The target was an SRPBCC domain-containing protein from Actinomycetota.

Target sequence: MAGSTGRNNDIISLRIVTQFPAEAARIFSIIGDGGQWPETLDPRILKRNPNSRVIAALADFSRPEFTIEPNTEGCEVTLLHDLIQNDEDRNEYQKLWSAWFKTINKRVTV

Starting nanobody, numbered sequentially along the chain: QVQLQESGGGLVQAGGSLRLSCAASGSIFSNDDVGWYRQAPGKQREFVAISYGERKRYAGSVKGRFTISRDNAKNTVYLQMNSLEPEDTAVYYCNVFPDEDEYWGQGTQVTVSA

Predicted starting complex, target first:
Amino acid sequence: MAGSTGRNNDIISLRIVTQFPAEAARIFSIIGDGGQWPETLDPRILKRNPNSRVIAALADFSRPEFTIEPNTEGCEVTLLHDLIQNDEDRNEYQKLWSAWFKTINKRVTV
Amino acid sequence: QVQLQESGGGLVQAGGSLRLSCAASGSIFSNDDVGWYRQAPGKQREFVAISYGERKRYAGSVKGRFTISRDNAKNTVYLQMNSLEPEDTAVYYCNVFPDEDEYWGQGTQVTVSA
């Protein structure tokens, strides 16, 4: 269910899938460390399953969840950011996560 | 290892009230985030209410009718459900995150008849 078209006052979600040319452990060392997240987020980590899953809560009660799946080209990361309050926040999160993933990709590609 | 048990569900007429409880076999509040979700037949599980410390957030469809609370001494999370509507019919699940791990109860059925 895409979250961009929910009912008034409905919960909105955002889904981004990204392939990284690095092992799951390398990506987890970044995503699993809340201190490395974009500086404006200050996440509370709710679940940390090594090399595979991270669930956090943000100050607005929205809930980013990362799933890391190894594959032959490195790993695939699925972000499902649930419980977003409105479309404006979803759009800002889309920009923020996309930029962060590009930064991570540059770090692990060379 | 934490086990969660929801209770308090049942059959109620529209306009009625129910209070759900979610009790744990051990301390569950090392992380302050707790929540309630529900799943109606044929639908995806949906958010109902969450709290963190004194802060609370509700789904729009239940705001003003439902209240999440907790009693840390009893390791129990509550959901007070007032002014129930047939659309509230679902299995209700509690959700907690002790020790950076995710726990869900097995669910309690709430059925609201017209």
């Amino acid at each position: 269910m895409a979250g961009s078209t929910g009912r008034n006052n409905d919960i909105i979600s955002l889904r981004i899938v990204t392939q990284f040319p690095a092992e799951a452990a390398r990506i987890f060392s970044i995503i699993g460390d809340g201190g490395q997240w974009p500086e404006t987020l200050d996440p509370r980590i709710l679940k940390r399953n090594p090399n595979s899953r991270v669930i956090a809560a943000l100050a607005d009660f929205s809930r980013p969840e990362f799933t890391i799946e190894p594959n032959t080209e490195g790993c695939e990361v699925t972000l499902l950011h649930d419980l977003i309050q409105n479309d404006e926040d979803r759009n800002e999160y889309q920009k923020l996560w996309s930029a962060w993933f590009k930064t991570i990709n540059k770090r692990v590609t060379v | 290892q934490v086990q969660l048990q929801e209770s308090g569900g049942g059959l109620v007429q529209a306009g009625g009230s129910l209070r759900l409880s979610c009790a744990a076999s051990g301390s569950i509040f090392s992380n302050d985030d707790v929540g309630w979700y529900r799943q109606a037949p044929g639908k995806q599980r949906e958010f109902v209410a969450i709290s963190y410390g004194e802060r609370k957030r509700y789904a729009g469809s239940v705001k003003g009718r439902f209240t999440i609370s907790r009693d840390n001494a009893k390791n129990t999370v509550y959901l007070q459900m007032n002014s129930l509507e047939p659309e509230d019919t679902a299995v209700y699940y509690c959700n907690v995150f002790p020790d950076e791990d995710e726990y869900w109860g097995q669910g309690t059925q709430v059925t609201v008849s017209a």

All structures and changes in binding were predicted by a computational model, not measured.

## Mutant 1

The starting binder received tryptophan in place of Ile50 and Asp101, glutamine in place of Tyr52 and serine in place of Arg55. Ile50, Tyr52 and Arg55 had surrounded target Phe61, while Asp101 had bonded to target Leu46 and Lys47. Predicted affinity fell sharply. No reliable pose emerged, and no single replacement could be blamed.

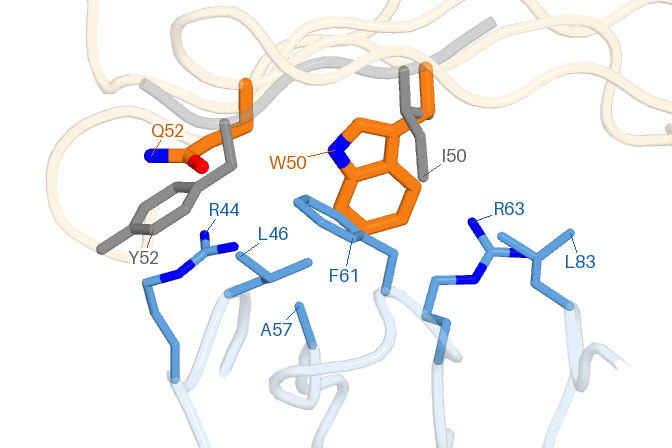
Tryptophan in place of Ile50 and glutamine in place of Tyr52 near target Arg44 and Phe61, with old side chains gray, new ones orange and target residues blue. In every panel, a dashed line is a polar contact in that particular model; some don't hold up in repeat predictions, and the text doesn't count them.

## Mutant 2

This mutant had valine in place of Asp33, glutamine in place of Tyr52, serine in place of Lys56 and glycine in place of Asp101. The aspartates had formed salt bridges with target Arg44 and Lys47, and the other two had touched target Phe61, Lys56 only faintly. Predicted affinity decreased greatly. The binder could not be placed confidently, possibly for want of those bridges.

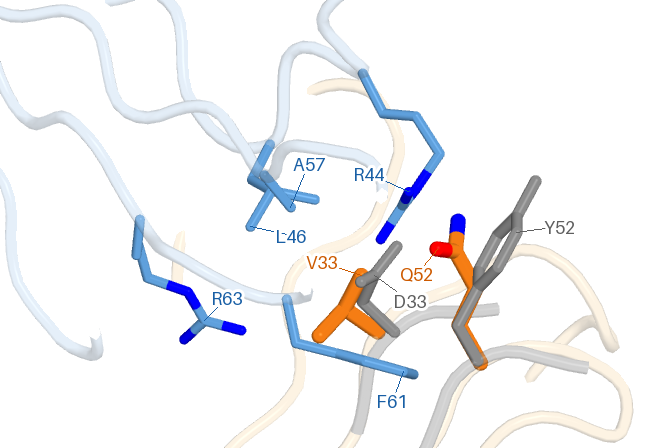
Valine in place of Asp33 and glutamine in place of Tyr52, overlaid on the earlier pose near target Arg44 and Phe61.

## Mutant 3

Glycine went in place of Asp33, the partner of target Arg44, and tyrosine in place of Ile50, which had rested on target Phe61. Predicted affinity fell steeply, leaving no dependable pose. Lost charge pairing or crowding could have been responsible.

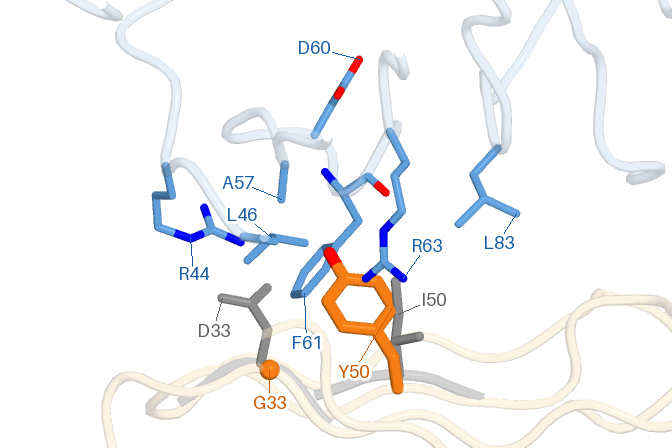
Glycine in place of Asp33 and tyrosine in place of Ile50, overlaid on the earlier pose near target Arg44 and Phe61.

## Mutant 4

The sole replacement was tyrosine in place of Asp33, a CDR1 residue that had contacted target Arg44 and Leu46. Predicted affinity decreased. In a shifted pose, the ring lay against target Leu46, Ala57 and Arg63 and hydrogen-bonded to the Phe61 backbone. That apparently did not repay the lost salt bridge.

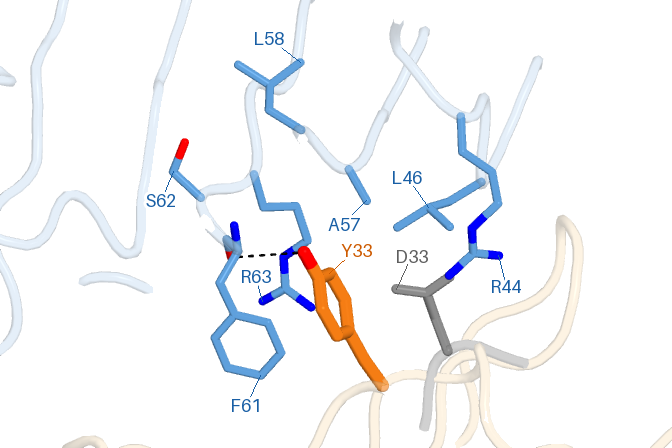
Tyrosine in place of Asp33, among target Arg44, Leu46, Phe61 and Arg63.

## Mutant 5

CDR3 took glycine in place of Glu100 and serine in place of Glu102. Glu100 had held target Arg48 through a salt bridge and a backbone hydrogen bond, whereas Glu102 had only grazed target Lys47, Arg53 and Ile55. A large fall in predicted affinity followed. The pose shifted, Gly100 just brushed target Leu46 and Ile55, and Ser102 made no lasting contact. Removing two acids beside a basic patch probably cost attraction.

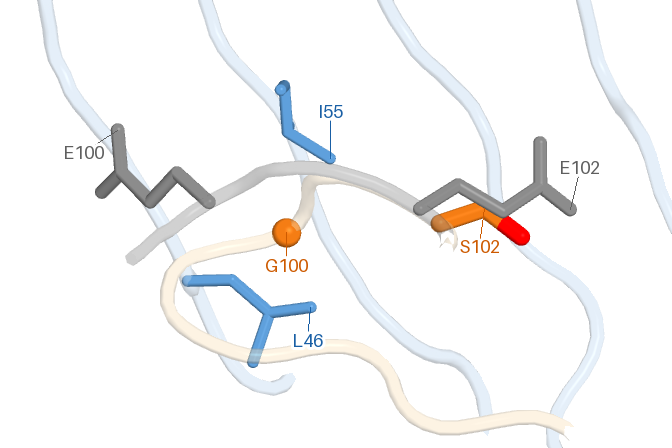
Glycine in place of Glu100 and serine in place of Glu102 near target Leu46 and Ile55, with the old binder overlaid on the new pose.

## Mutant 6

Glycine in place of Glu100, the partner of target Arg48, was tried alone. Predicted affinity fell sharply, and the pose became uncertain. Glycine removes the charge and loosens the backbone, so both links to Arg48 may have suffered.

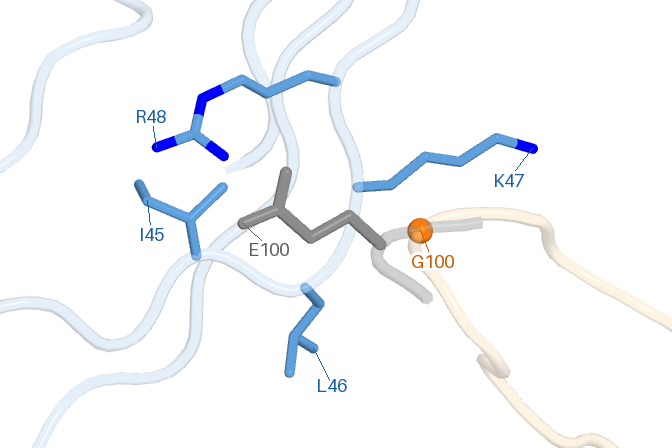
Glycine in place of Glu100, beside target Leu46, Lys47 and Arg48.

## Mutant 7

Isoleucine went in place of Glu102, which had lightly touched target Lys47, Arg53 and Ile55. The decrease in predicted affinity was large, with no trustworthy pose. Such faint contacts did not explain it, though longer-range charge attraction might have mattered.

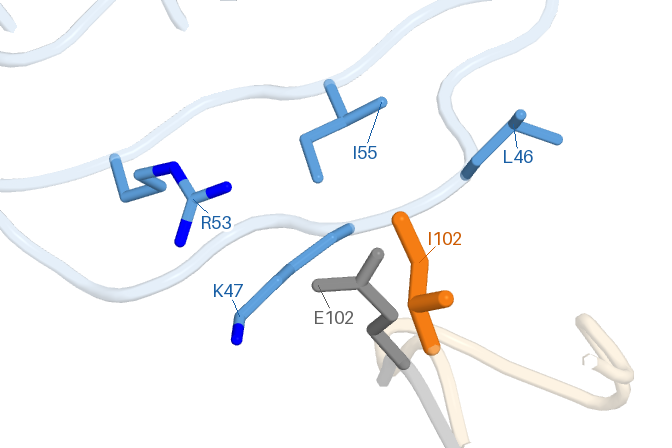
Isoleucine in place of Glu102, overlaid on the earlier pose near target Lys47, Arg53 and Ile55.

## Mutant 8

CDR2 received histidine in place of Tyr52, which had leaned on target Arg44 and Phe61. Predicted affinity rose, making this the best design so far. Histidine kept both contacts and added a hydrogen bond to Arg44, probably because its smaller ring put a nitrogen within reach.

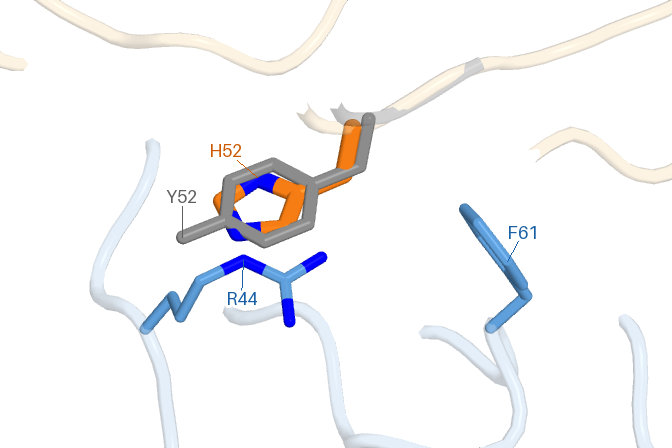
Histidine in place of Tyr52, beside target Arg44 and Phe61.

## Mutant 9

The His52 design took glutamate in place of Ile50, histidine in place of Ser51, serine in place of Ala59 and tryptophan in place of Asp101. On the target, Ile50 had contacted Phe61 and Asp101 had bonded to Leu46 and Lys47, while Ser51 and Ala59 had grazed Phe61 and Asn9. Predicted affinity decreased steeply, and no pose was convincing. A charge beside the nonpolar Phe61 ring was one possible cause.

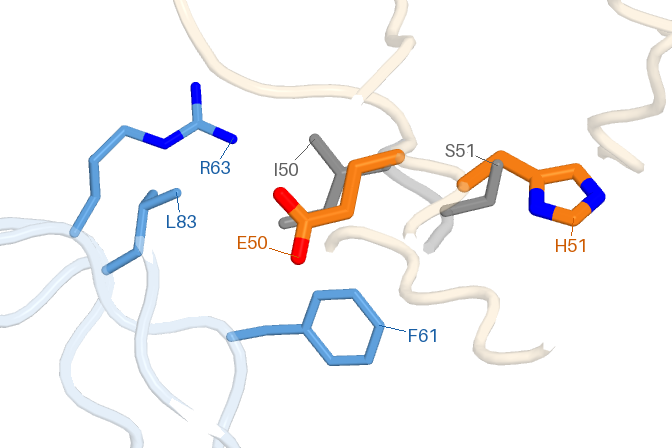
Glutamate in place of Ile50 and histidine in place of Ser51, overlaid on the earlier pose near target Phe61, Arg63 and Leu83.

## Mutant 10

This mutant combined serine in place of Lys56, aspartate in place of Tyr58, tryptophan in place of Phe97 and asparagine in place of Asp101. Phe97 had lain against target Leu46 and Arg63, Asp101 had bonded to target Leu46 and Lys47, and the others had made little or no contact. Predicted affinity increased, and all four were carried forward.

Trp97 covered target Leu46, Lys47 and Ile55, while Asn101 only brushed Leu46. The binder also lost the hydrogen bond from His52 and the backbone pairing of Glu100. The larger ring may have outweighed these losses, but its effect was not isolated.

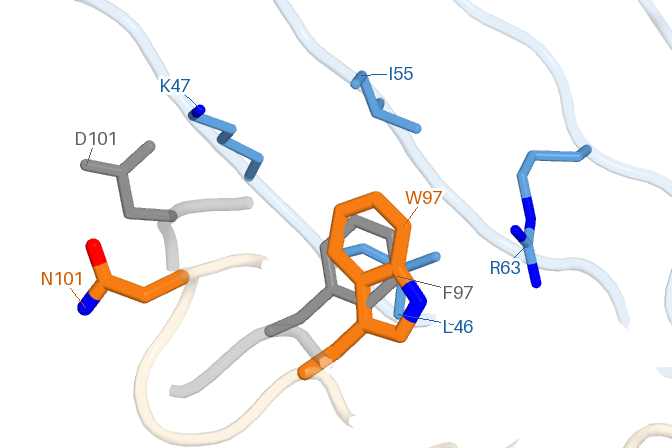
Tryptophan in place of Phe97 and asparagine in place of Asp101, near target Leu46, Lys47, Ile55 and Arg63.

## Mutant 11

The replacements were glutamate in place of Asp33, glutamine in place of Arg55, and arginine in place of Ser56 and Glu100. The acids had paired with target Arg44 and Arg48, Arg55 had contacted target Ala59 and Phe61, and Ser56 had grazed Phe61. Predicted affinity fell far below that of the best design so far. Glu33 bridged target Arg44 and Arg63, but Gln55 lacked the hydrogen bond to Ala59, and Arg100 sat near target Arg48, where repulsion was likely.

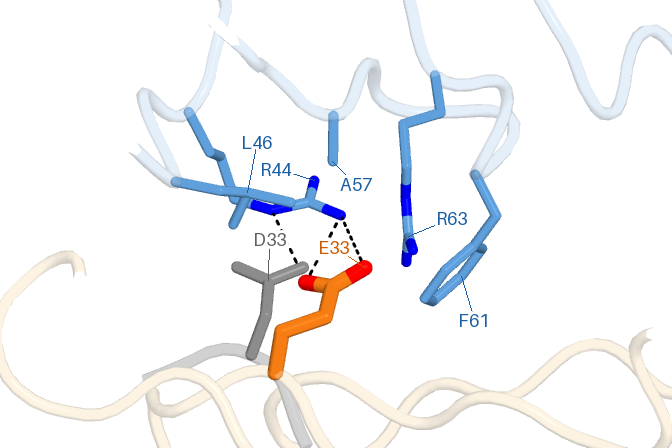
Glutamate in place of Asp33, near target Arg44, Leu46, Phe61 and Arg63.

## Mutant 12

Glutamate was put in place of His52, which had rested against target Arg44 and Phe61. Predicted affinity fell. Glutamate touched both but formed no salt bridge, suggesting that a ring suited this spot better than an acid.

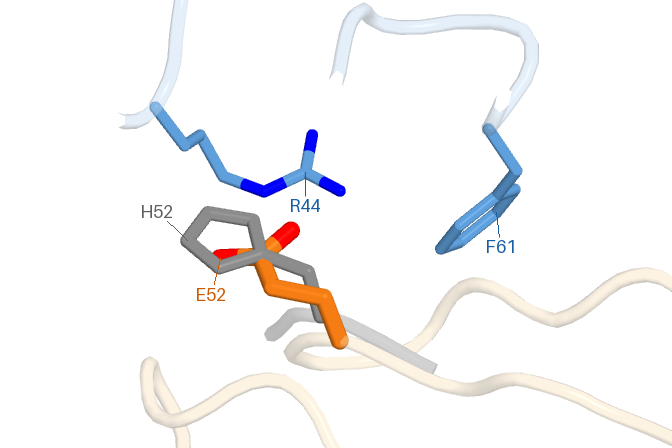
Glutamate in place of His52, beside target Arg44 and Phe61.

## Mutant 13

Valine in place of Asp33, which had contacted target Arg44 and Leu46, was tested alone. Predicted affinity decreased greatly, and the binder had no reliable placement. Valine cannot pair with arginine, which again pointed to the salt bridge.

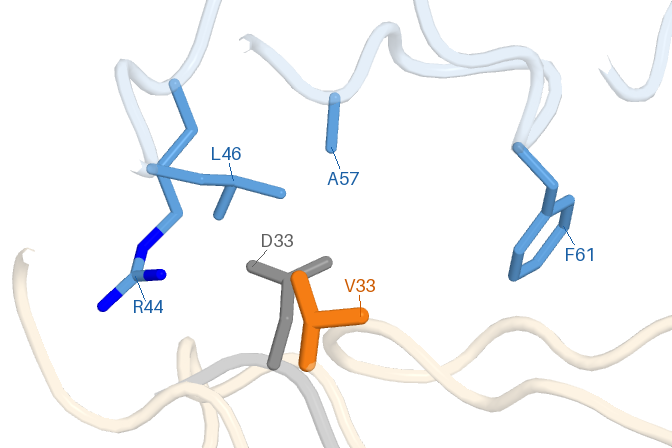
Valine in place of Asp33, near target Arg44 and Leu46.

## Mutant 14

CDR1 took aspartate in place of Asn31, which had made no consistent target contact. Predicted affinity was essentially unchanged, and the replacement was not kept. The aspartate found no partner either, presumably being too distant.

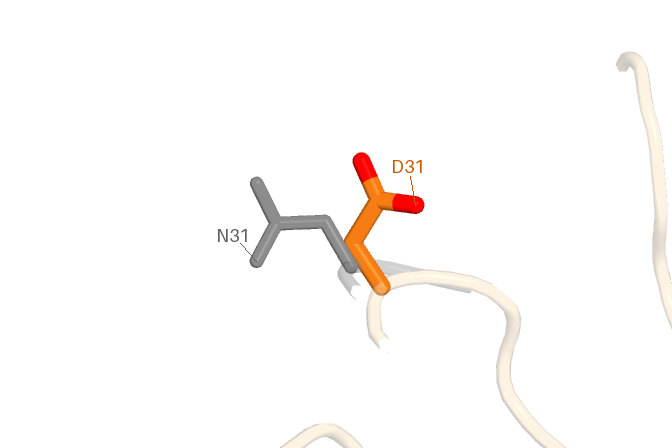
Aspartate in place of Asn31, with no target residue close enough to draw.

## Mutant 15

CDR3 received lysine in place of Pro98 and asparagine in place of Asp99, neither of which had steadily touched the target. Predicted affinity rose, and both were kept. The new residues also stayed clear, but binder Glu100 gained contact with target Lys47 and a hydrogen bond to the Arg48 backbone, while binder Trp97 left target Ile55. The benefit may have come from the loop settling differently.

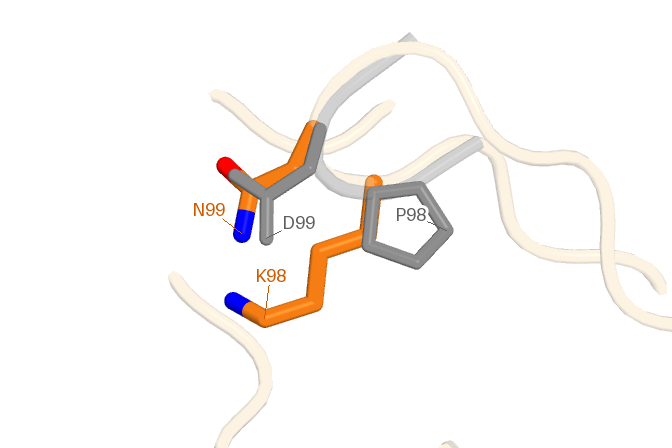
Lysine in place of Pro98 and asparagine in place of Asp99, with no target residue close enough to draw.

## Mutant 16

Leucine went in place of Ile50, which had sat against target Phe61. An increase in predicted affinity made this the best design so far. Leucine kept that contact, and binder Phe47 gained one with target Ile11. Moving the side chain's branch point perhaps let the nonpolar surfaces fit more closely.

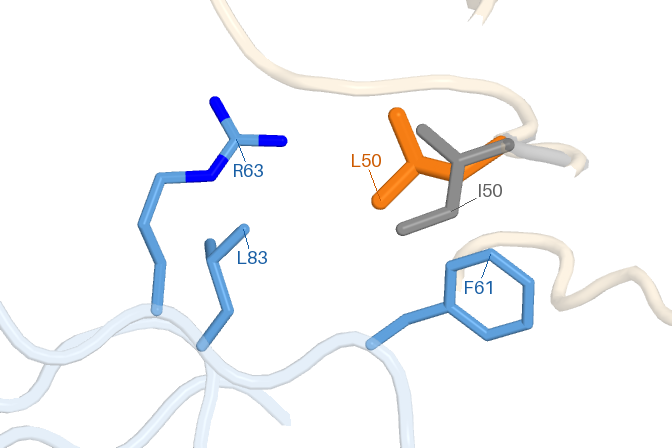
Leucine in place of Ile50, near target Phe61, Arg63 and Leu83.

## Mutant 17

This mutant had tyrosine in place of Asp33, isoleucine in place of Leu50, arginine in place of His52 and threonine in place of Ser56. Asp33 and His52 had contacted target Arg44, and Leu50, His52 and, faintly, Ser56 had touched target Phe61. Predicted affinity decreased. Tyr33 packed broadly without a salt bridge, Arg52 put a like charge near Arg44, and Ile50 reversed an earlier gain. Any of these could have contributed.

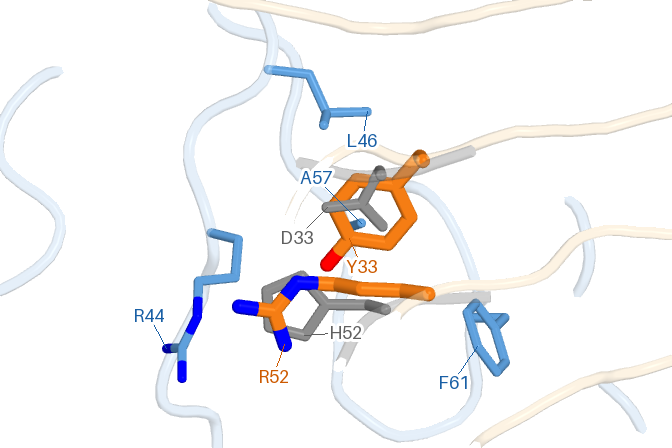
Tyrosine in place of Asp33 and arginine in place of His52, near target Arg44, Leu46 and Phe61.

## What the predictions favored

Mutant 16 was the best overall, with predicted affinity far above the start. It carried Leu50, His52, Ser56, Asp58, Trp97, Lys98, Asn99 and Asn101.

Final sequence: QVQLQESGGGLVQAGGSLRLSCAASGSIFSNDDVGWYRQAPGKQREFVALSHGERSRDAGSVKGRFTISRDNAKNTVYLQMNSLEPEDTAVYYCNVWKNENEYWGQGTQVTVSA

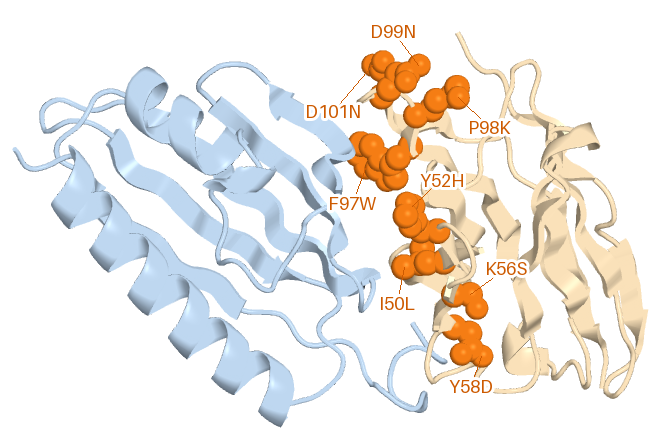
The final complex, with the target pale blue, the binder pale orange and side chains that differ from the start as orange spheres.

The predictions favored acids facing the target's arginines: binder Asp33 at Arg44 and Glu100 at Arg48. Around target Phe61 they preferred nonpolar leucine at binder position 50 and histidine's compact ring at 52, supported by Arg55 and Arg57. Aromatic side chains covered other surfaces, with binder Phe47 on target Ile11 and Leu83, and Trp97 on target Leu46 and Lys47, although tryptophan was never tested alone.

The predictions disfavored removing the acid at binder position 33, 100 or 102, and putting glutamate at 52. Positive charges beside target Arg44 or Arg48 also looked unfavorable, though that evidence came only from combined replacements.